# Design review: a nanobody against ComFB

The target is competence protein ComFB from Gammaproteobacteria, possibly a single domain of it: MRLDNSIHNYYEHLVLDYINLHFEEDLSDNYISDLICLTLNKLPPKYIRHEVDMAFYLPQVERLEMEGKVDKAIQEAQLFLKDAYPSKS

The starting nanobody, numbered sequentially rather than by an antibody scheme: QVQLVESGGGLVQAGGSLRLSCAVSGRTSGIRLDGWFRQAPGKEREFVATISVIFGSTLYADSVKGRFTISRDTAKNMVFLQMNSLKIEDTALYYCAVGLTPFTGPEIRESDFDYWGQGTQVTVSS

Computed backbone of the complex, before any changes:
């Protein structure tokens, strides 16, 4: 049996949404890739097949909780990367 | 410092509508949650609604879901609470609040909010 290609981690979706909504421009591709990697590795797994199920069936408080975990994880990853990317003054 | 000033309260008949406003000033770039709480006479302050600043996701207390809507105007640093189909039990002092720490669950508490307004009175008459 092979893993269905439609199976994905919902936290990837939330991390990308955060970046699109919060970071307005001109971060390097390398920084963004490192940020996503570090952030996702701080988050618990949340595999889904049908993104619409999250939109309709995820309790409101759980959605807000997952979003807060993303925010916290991104802030921690940014702090870590501050030393790795010092030319970003 | 973050400062919060509520407005829009008043007296309204049951079934009516009000829109509360909250002006948020000071250092606002770190705010993660905007929220509304209320305190009826003789009761504990209770959660009404919150909105995530980053994602825009909302959460409502069961008692107001479907009747109240929280929203933001980011350009003006304003938070709103549209209250429709008002009931006598909605009578309370309504507080705007903001939190600087991401909400990580499991439930919304007053401790998730760091700055509070003075409140605006809403009175619903029969």
């Amino acid at each position: 049996m092979r893993l269905d290609n439609s199976i994905h981690n919902y936290y990837e979706h939330l991390v990308l949404d955060y970046i699109n909504l919060h970071f307005e421009e001109d971060l390097s591709d390398n920084y963004i890739s490192d940020l996503i990697c570090l952030t996702l590795n701080k988050l618990p797994p949340k595999y889904i097949r049908h993104e619409v199920d999250m939109a309709f069936y995820l309790p409101q408080v759980e959605r807000l909780e997952m979003e807060g975990k993303v925010d916290k994880a991104i802030q921690e990853a940014q702090l870590f990367l501050k030393d790795a990317y010092p030319s970003k003054s | 410092q973050v400062q919060l000033v509520e407005s829009g309260g008043g007296l309204v008949q049951a079934g009516g509508s009000l829109r509360l406003s909250c002006a948020v000033s000071g250092r606002t770039s770190g705010i993660r949650l905007d929220g509304w709480f209320r305190q009826a006479p003789g009761k504990e302050r209770e959660f009404v609604a919150t909105i995530s600043v980053i994602f825009g996701s909302t959460l409502y207390a069961d008692s107001v879901k479907g009747r109240f809507t929280i929203s933001r105007d980011t350009a003006k640093n304003m938070v709103f609470l549209q209250m429709n189909s008002l009931k006598i039990e909605d009578t309370a002092l309504y507080y705007c609040a903001v939190g600087l720490t991401p909400f990580t669950g499991p439930e919304i508490r007053e401790s998730d909010f760091d700055y509070w307004g003075q409140g605006t009175q809403v009175t619903v008459s029969s």

Every structure here, and every verdict on whether an edit strengthens, weakens or maintains binding, is computed rather than measured.

1. The first candidate makes the edit P102H in the binder's CDR3, where the proline rests against the target's G68, D71 and K72. Computed binding goes down, and the starting sequence remains the working design. The complex cannot be modelled with confidence. Histidine may be too bulky for this close approach to a helix, and it gives up proline's backbone rigidity.

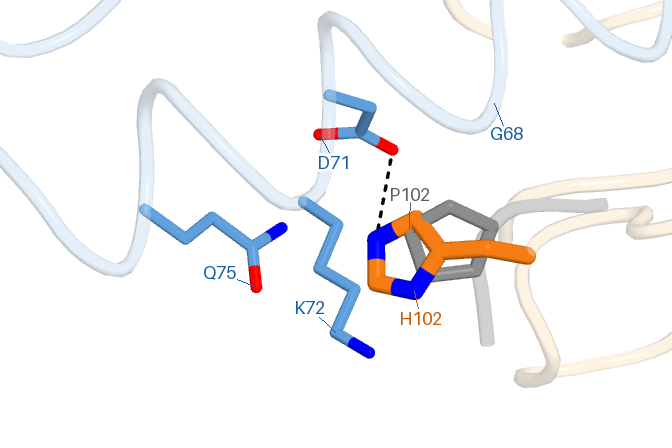
P102H beside target G68, D71, K72 and Q75, with the old side chain in gray, the new one in orange and target residues in blue. Here and below, any dashes link polar atoms that lie close in one sampled model; some don't hold up in repeat predictions, and the text doesn't count them.

2. F55I changes a CDR2 phenylalanine that lies against the target's L14, Y18, E67 and V70. The edit is predicted to be harmless, but brings no gain and is not kept. Isoleucine loses V70, keeps the rest and adds a backbone hydrogen bond to E67. Elsewhere, new CDR2 contacts with target H22 and E67 appear, while binder T104 leaves target K69. A sizeable aliphatic group can apparently stand in for the ring.

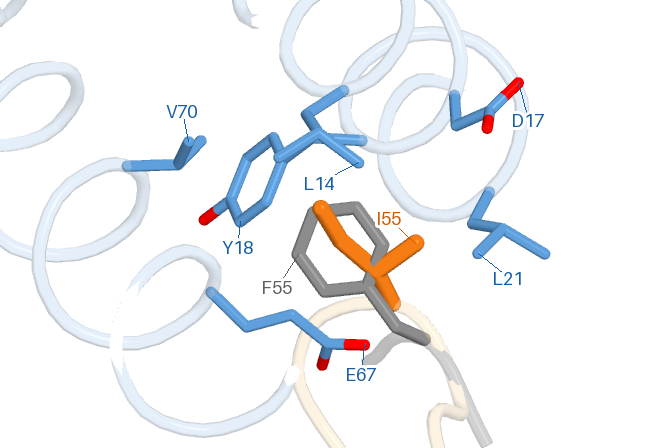
F55I with target L14, Y18, E67 and V70.

3. P102Q puts glutamine in place of the proline beside target G68, D71 and K72. Computed binding goes down sharply, so the proline stays. No reliable pose emerges. As with histidine, a larger, polar side chain probably suits this spot poorly.

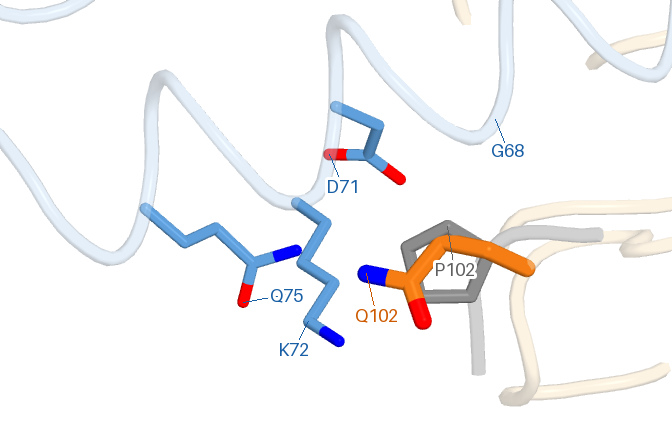
P102Q with target G68, D71, K72 and Q75.

4. In T104P, the CDR3 threonine that leans on target K69 becomes proline. This is predicted to be very harmful and is dropped. The binder's placement becomes uncertain, perhaps because proline removes a backbone NH and restricts the shape of the loop.

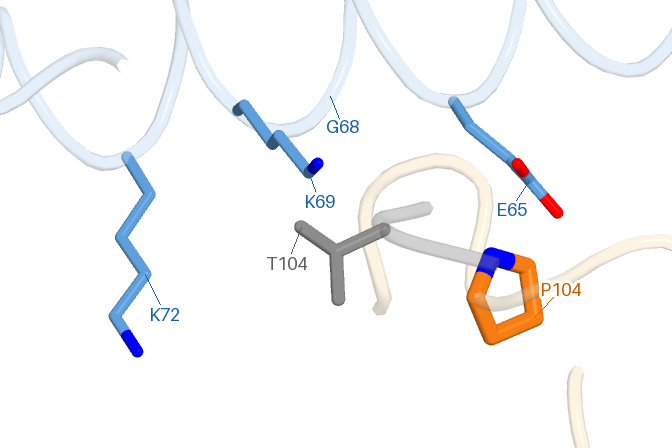
T104P with target G68, K69 and K72.

5. I54V shortens a CDR2 isoleucine that contacts the target's Y18 and H22. Computed binding holds about level, and the working design keeps isoleucine. Valine reaches the same residues, and its backbone hydrogen-bonds to H22, so isoleucine's extra carbon appears dispensable.

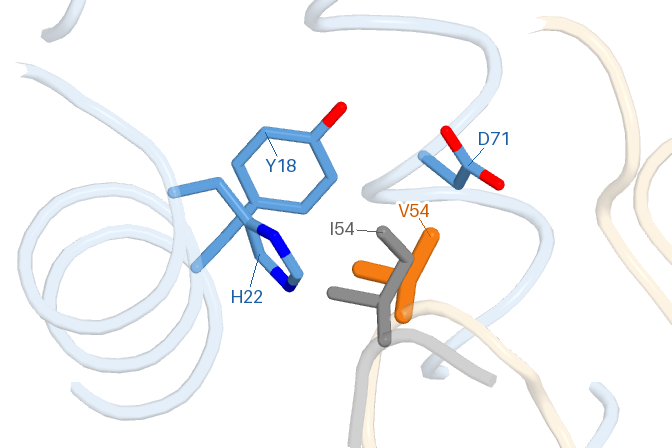
I54V with target Y18, H22 and D71.

6. F103N replaces the CDR3 phenylalanine that covers target V61, L64 and E65. The edit is predicted to be harmful and is set aside. There is no dependable pose to inspect, but a small amide is unlikely to bury valine and leucine as well as an aromatic ring does.

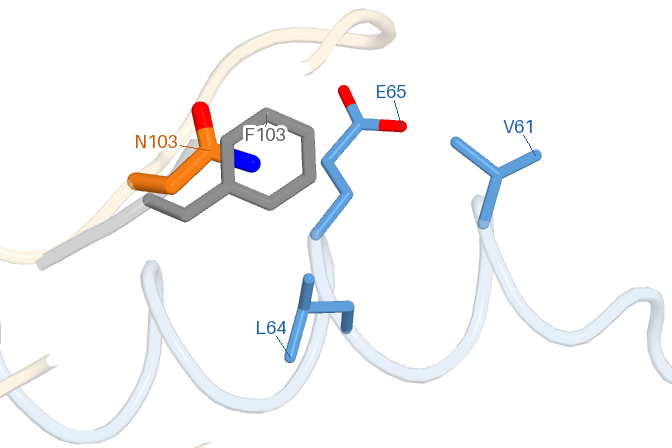
F103N with target V61, L64 and E65.

7. G105L adds a side chain to a CDR3 glycine that only grazes target E65. Computed binding goes down steeply, and glycine is retained. The variant has no convincing placement on the target. The loop may need a backbone conformation that favors glycine, or there may be no room for leucine.

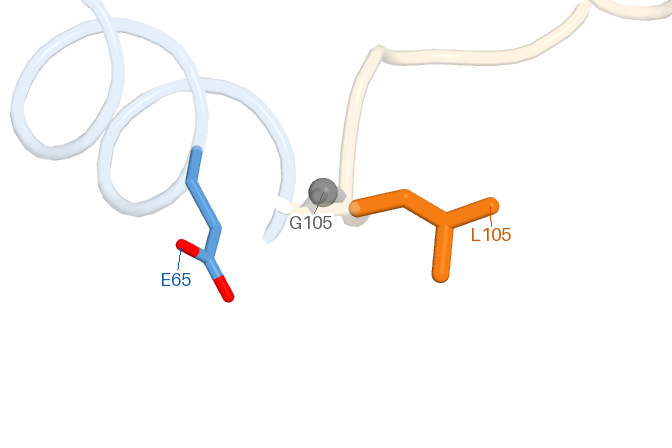
G105L with target E65.

8. S52R lengthens a CDR2 serine in faint contact with the target's L64 and E67. The edit is predicted to be harmful and goes no further. Although arginine could in principle pair with E67, no trustworthy pose results, which suggests that the space is too tight.

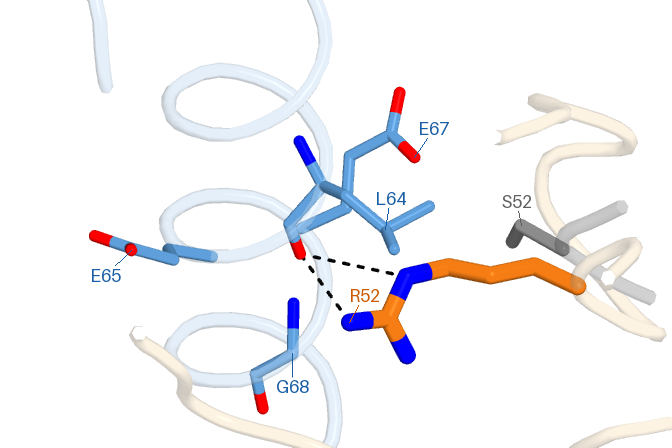
S52R with target L64, E65, E67 and G68.

9. T104Y swaps the threonine against target K69 for an aromatic residue. Computed binding goes down, leaving the working design unchanged. Tyrosine lies against target K72 instead of K69. Taken with the proline result, this suggests that threonine's size and backbone preferences fit this part of the loop.

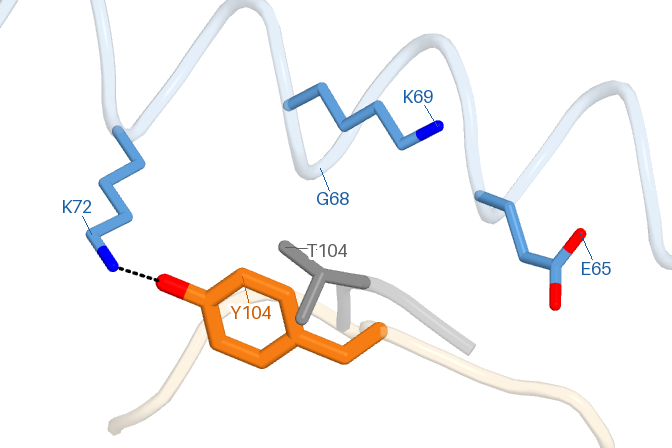
T104Y with target G68, K69 and K72.

10. P106V alters a CDR3 proline that brushes target V61 and E65. Computed binding goes up, and this candidate becomes the working design. Valine itself only skims V61, so its own contacts do not explain the gain. However, binder T104 now also meets target G68, and the backbone of binder I54 hydrogen-bonds to target H22. Releasing the proline's constraint may let the binder settle more closely.

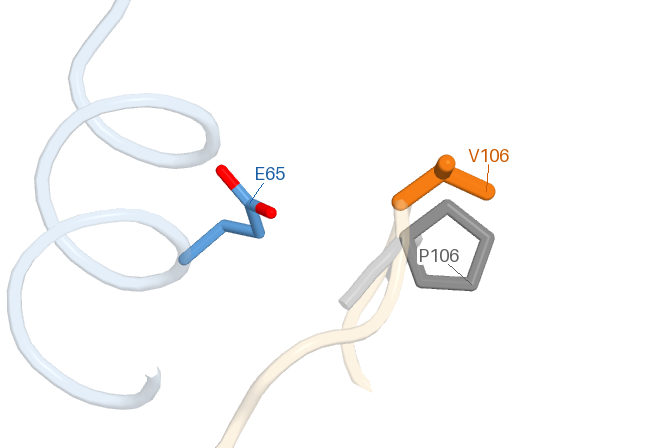
P106V with target E65.

11. I54L moves the branch point of the isoleucine that touches target Y18 and H22 and bonds to H22 through its backbone. The edit is predicted to be harmful and is not adopted. Leucine preserves those interactions and reaches target D71, while binder S57 picks up packing against target R63. The added contacts do not account for the decline; bulk farther from the backbone may fit awkwardly.

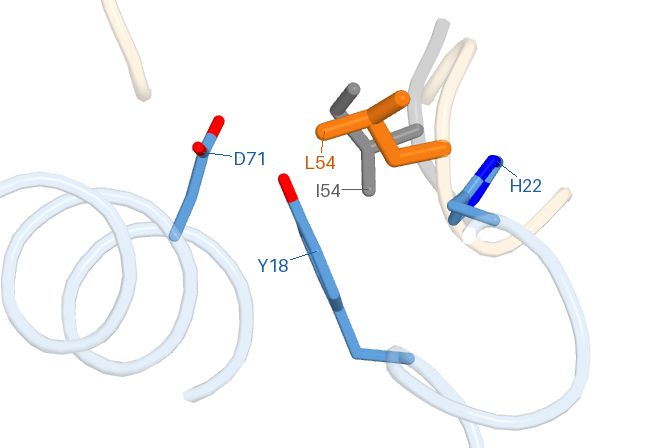
I54L with target Y18, H22 and D71.

12. P102S tries a small polar residue where proline meets target G68, D71 and K72. Computed binding goes down, so proline again stays. Serine hydrogen-bonds to target D71 and Q75 and keeps the packing on G68 and D71, but loses K72. Since small and large replacements all do worse, proline's rigidity and compact nonpolar ring probably matter more than added polar bonds.

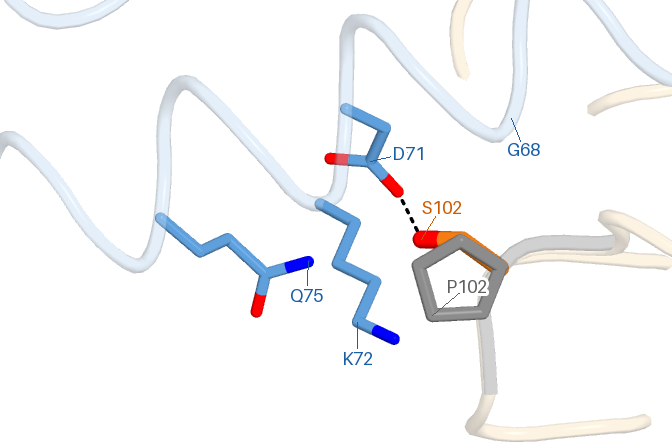
P102S with target G68, D71, K72 and Q75.

13. R32L removes the charge from the CDR1 arginine that forms a salt bridge with target D71. The edit is predicted to be severely harmful, and arginine is kept. The model yields no firm pose. Leucine cannot pair with aspartate, so the salt bridge is likely an important anchor.

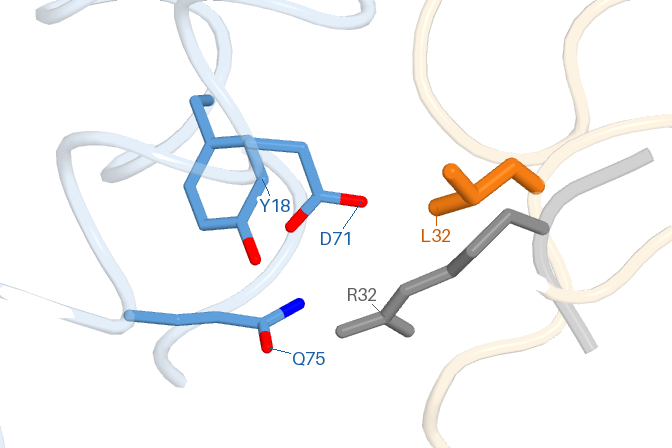
R32L with target Y18, D71 and Q75.

14. S57R replaces the CDR2 serine that hydrogen-bonds to target E67. Computed binding goes down, and the edit is discarded. Arginine forms a salt bridge with E67, hydrogen-bonds to target Q60 and lies along R63, L64 and E67, but its positive charge sits close to that of R63. Binder F55 also loses target V70, and binder L59 loses target L64. Repulsion and disturbed packing plausibly outweigh the new bonds.

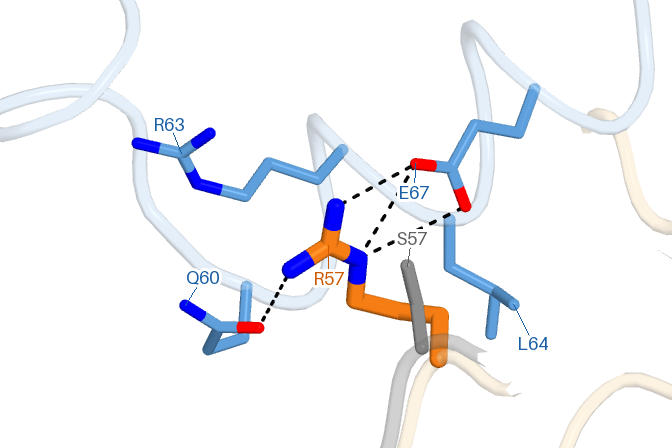
S57R with target Q60, R63, L64 and E67.

15. E107F exchanges a CDR3 glutamate, in marginal contact with target V61, for phenylalanine. This is predicted to be harmful and is left out. The ring finds no lasting contact with the target. The interface offers little explanation, though an exposed hydrophobic group may be unfavorable.

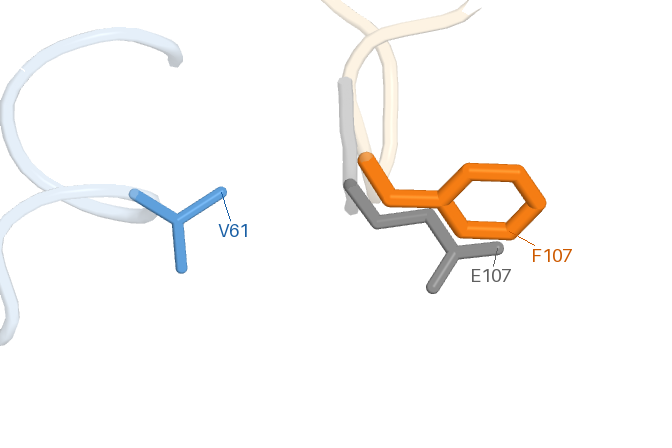
E107F with target V61.

16. I54A trims the isoleucine against target Y18 and H22 to a methyl group. The edit is predicted to be helpful and joins P106V in the working design. Alanine keeps Y18 and the backbone hydrogen bond to H22, and trades packing on H22 for packing on target D71. With valine neutral and leucine worse, the likely reading is that bulk adds nothing here and that a minimal side chain lets the loop sit closer.

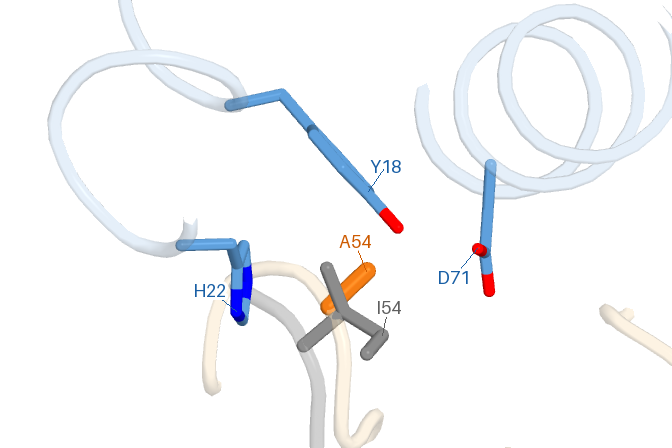
I54A with target Y18, H22 and D71.

17. F55S puts serine in place of the phenylalanine against target L14, Y18, E67 and V70. Computed binding goes down a long way, and the working design stands. No credible pose is found. Isoleucine was tolerated here, so the need is probably for hydrophobic bulk, which serine lacks.

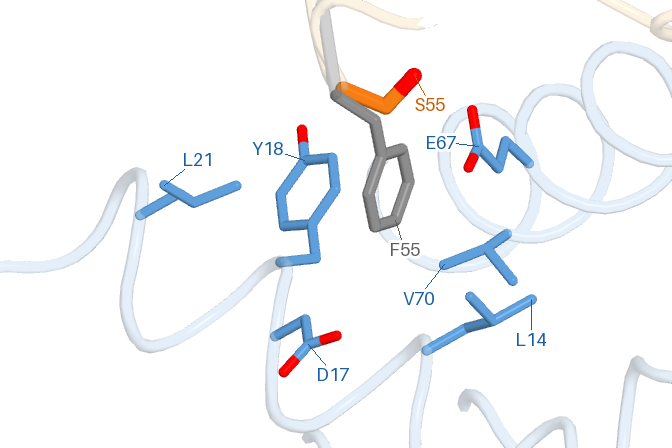
F55S laid onto the earlier design's pose, with target L14, Y18, E67 and V70.

The best design overall carries I54A and P106V. Its predicted binding is far better than that of the starting nanobody, and its interface is modelled with moderate confidence.

Its sequence is: QVQLVESGGGLVQAGGSLRLSCAVSGRTSGIRLDGWFRQAPGKEREFVATISVAFGSTLYADSVKGRFTISRDTAKNMVFLQMNSLKIEDTALYYCAVGLTPFTGVEIRESDFDYWGQGTQVTVSS

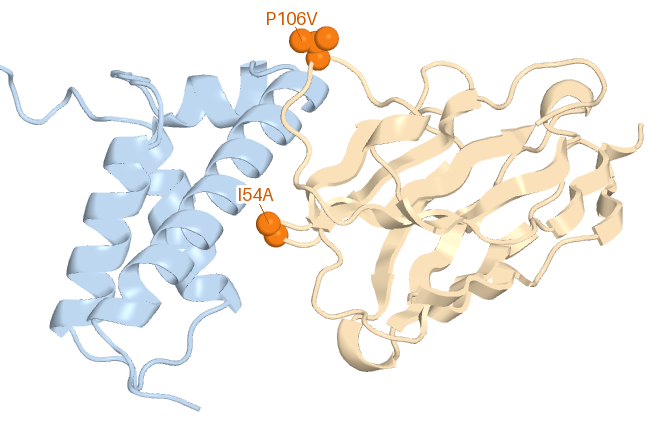
The whole final complex, with the target in pale blue, the binder in pale orange and the side chains that differ from the start as orange spheres.

On this helical surface of ComFB, the predictions favor hydrophobic cover for two patches. The target's L14, Y18 and V70 call for a large nonpolar residue at binder position 55, where phenylalanine and isoleucine do about equally well. The target's V61 and L64 are covered by binder F103 and L59, although L59 was never varied. The favored polar partners are binder R32 for target D71 and the small binder S57 for target E67.

Around these anchors, the predictions favor compact residues. Alanine at binder position 54 fits against target Y18 while its backbone bonds to H22. In CDR3, P102 and T104 suit the target's G68, K69 and K72, and the loop does best with glycine at 105 and valine rather than proline at 106.

The predictions argue against small polar residues at binder positions 55 and 103, replacing P102 or losing the charge at 32. They also disfavor arginine at 52 or 57, leucine at 54 or 105, proline or tyrosine at 104, and phenylalanine at 107. Extra contacts alone are a poor guide, since several candidates gain them while their computed binding goes down.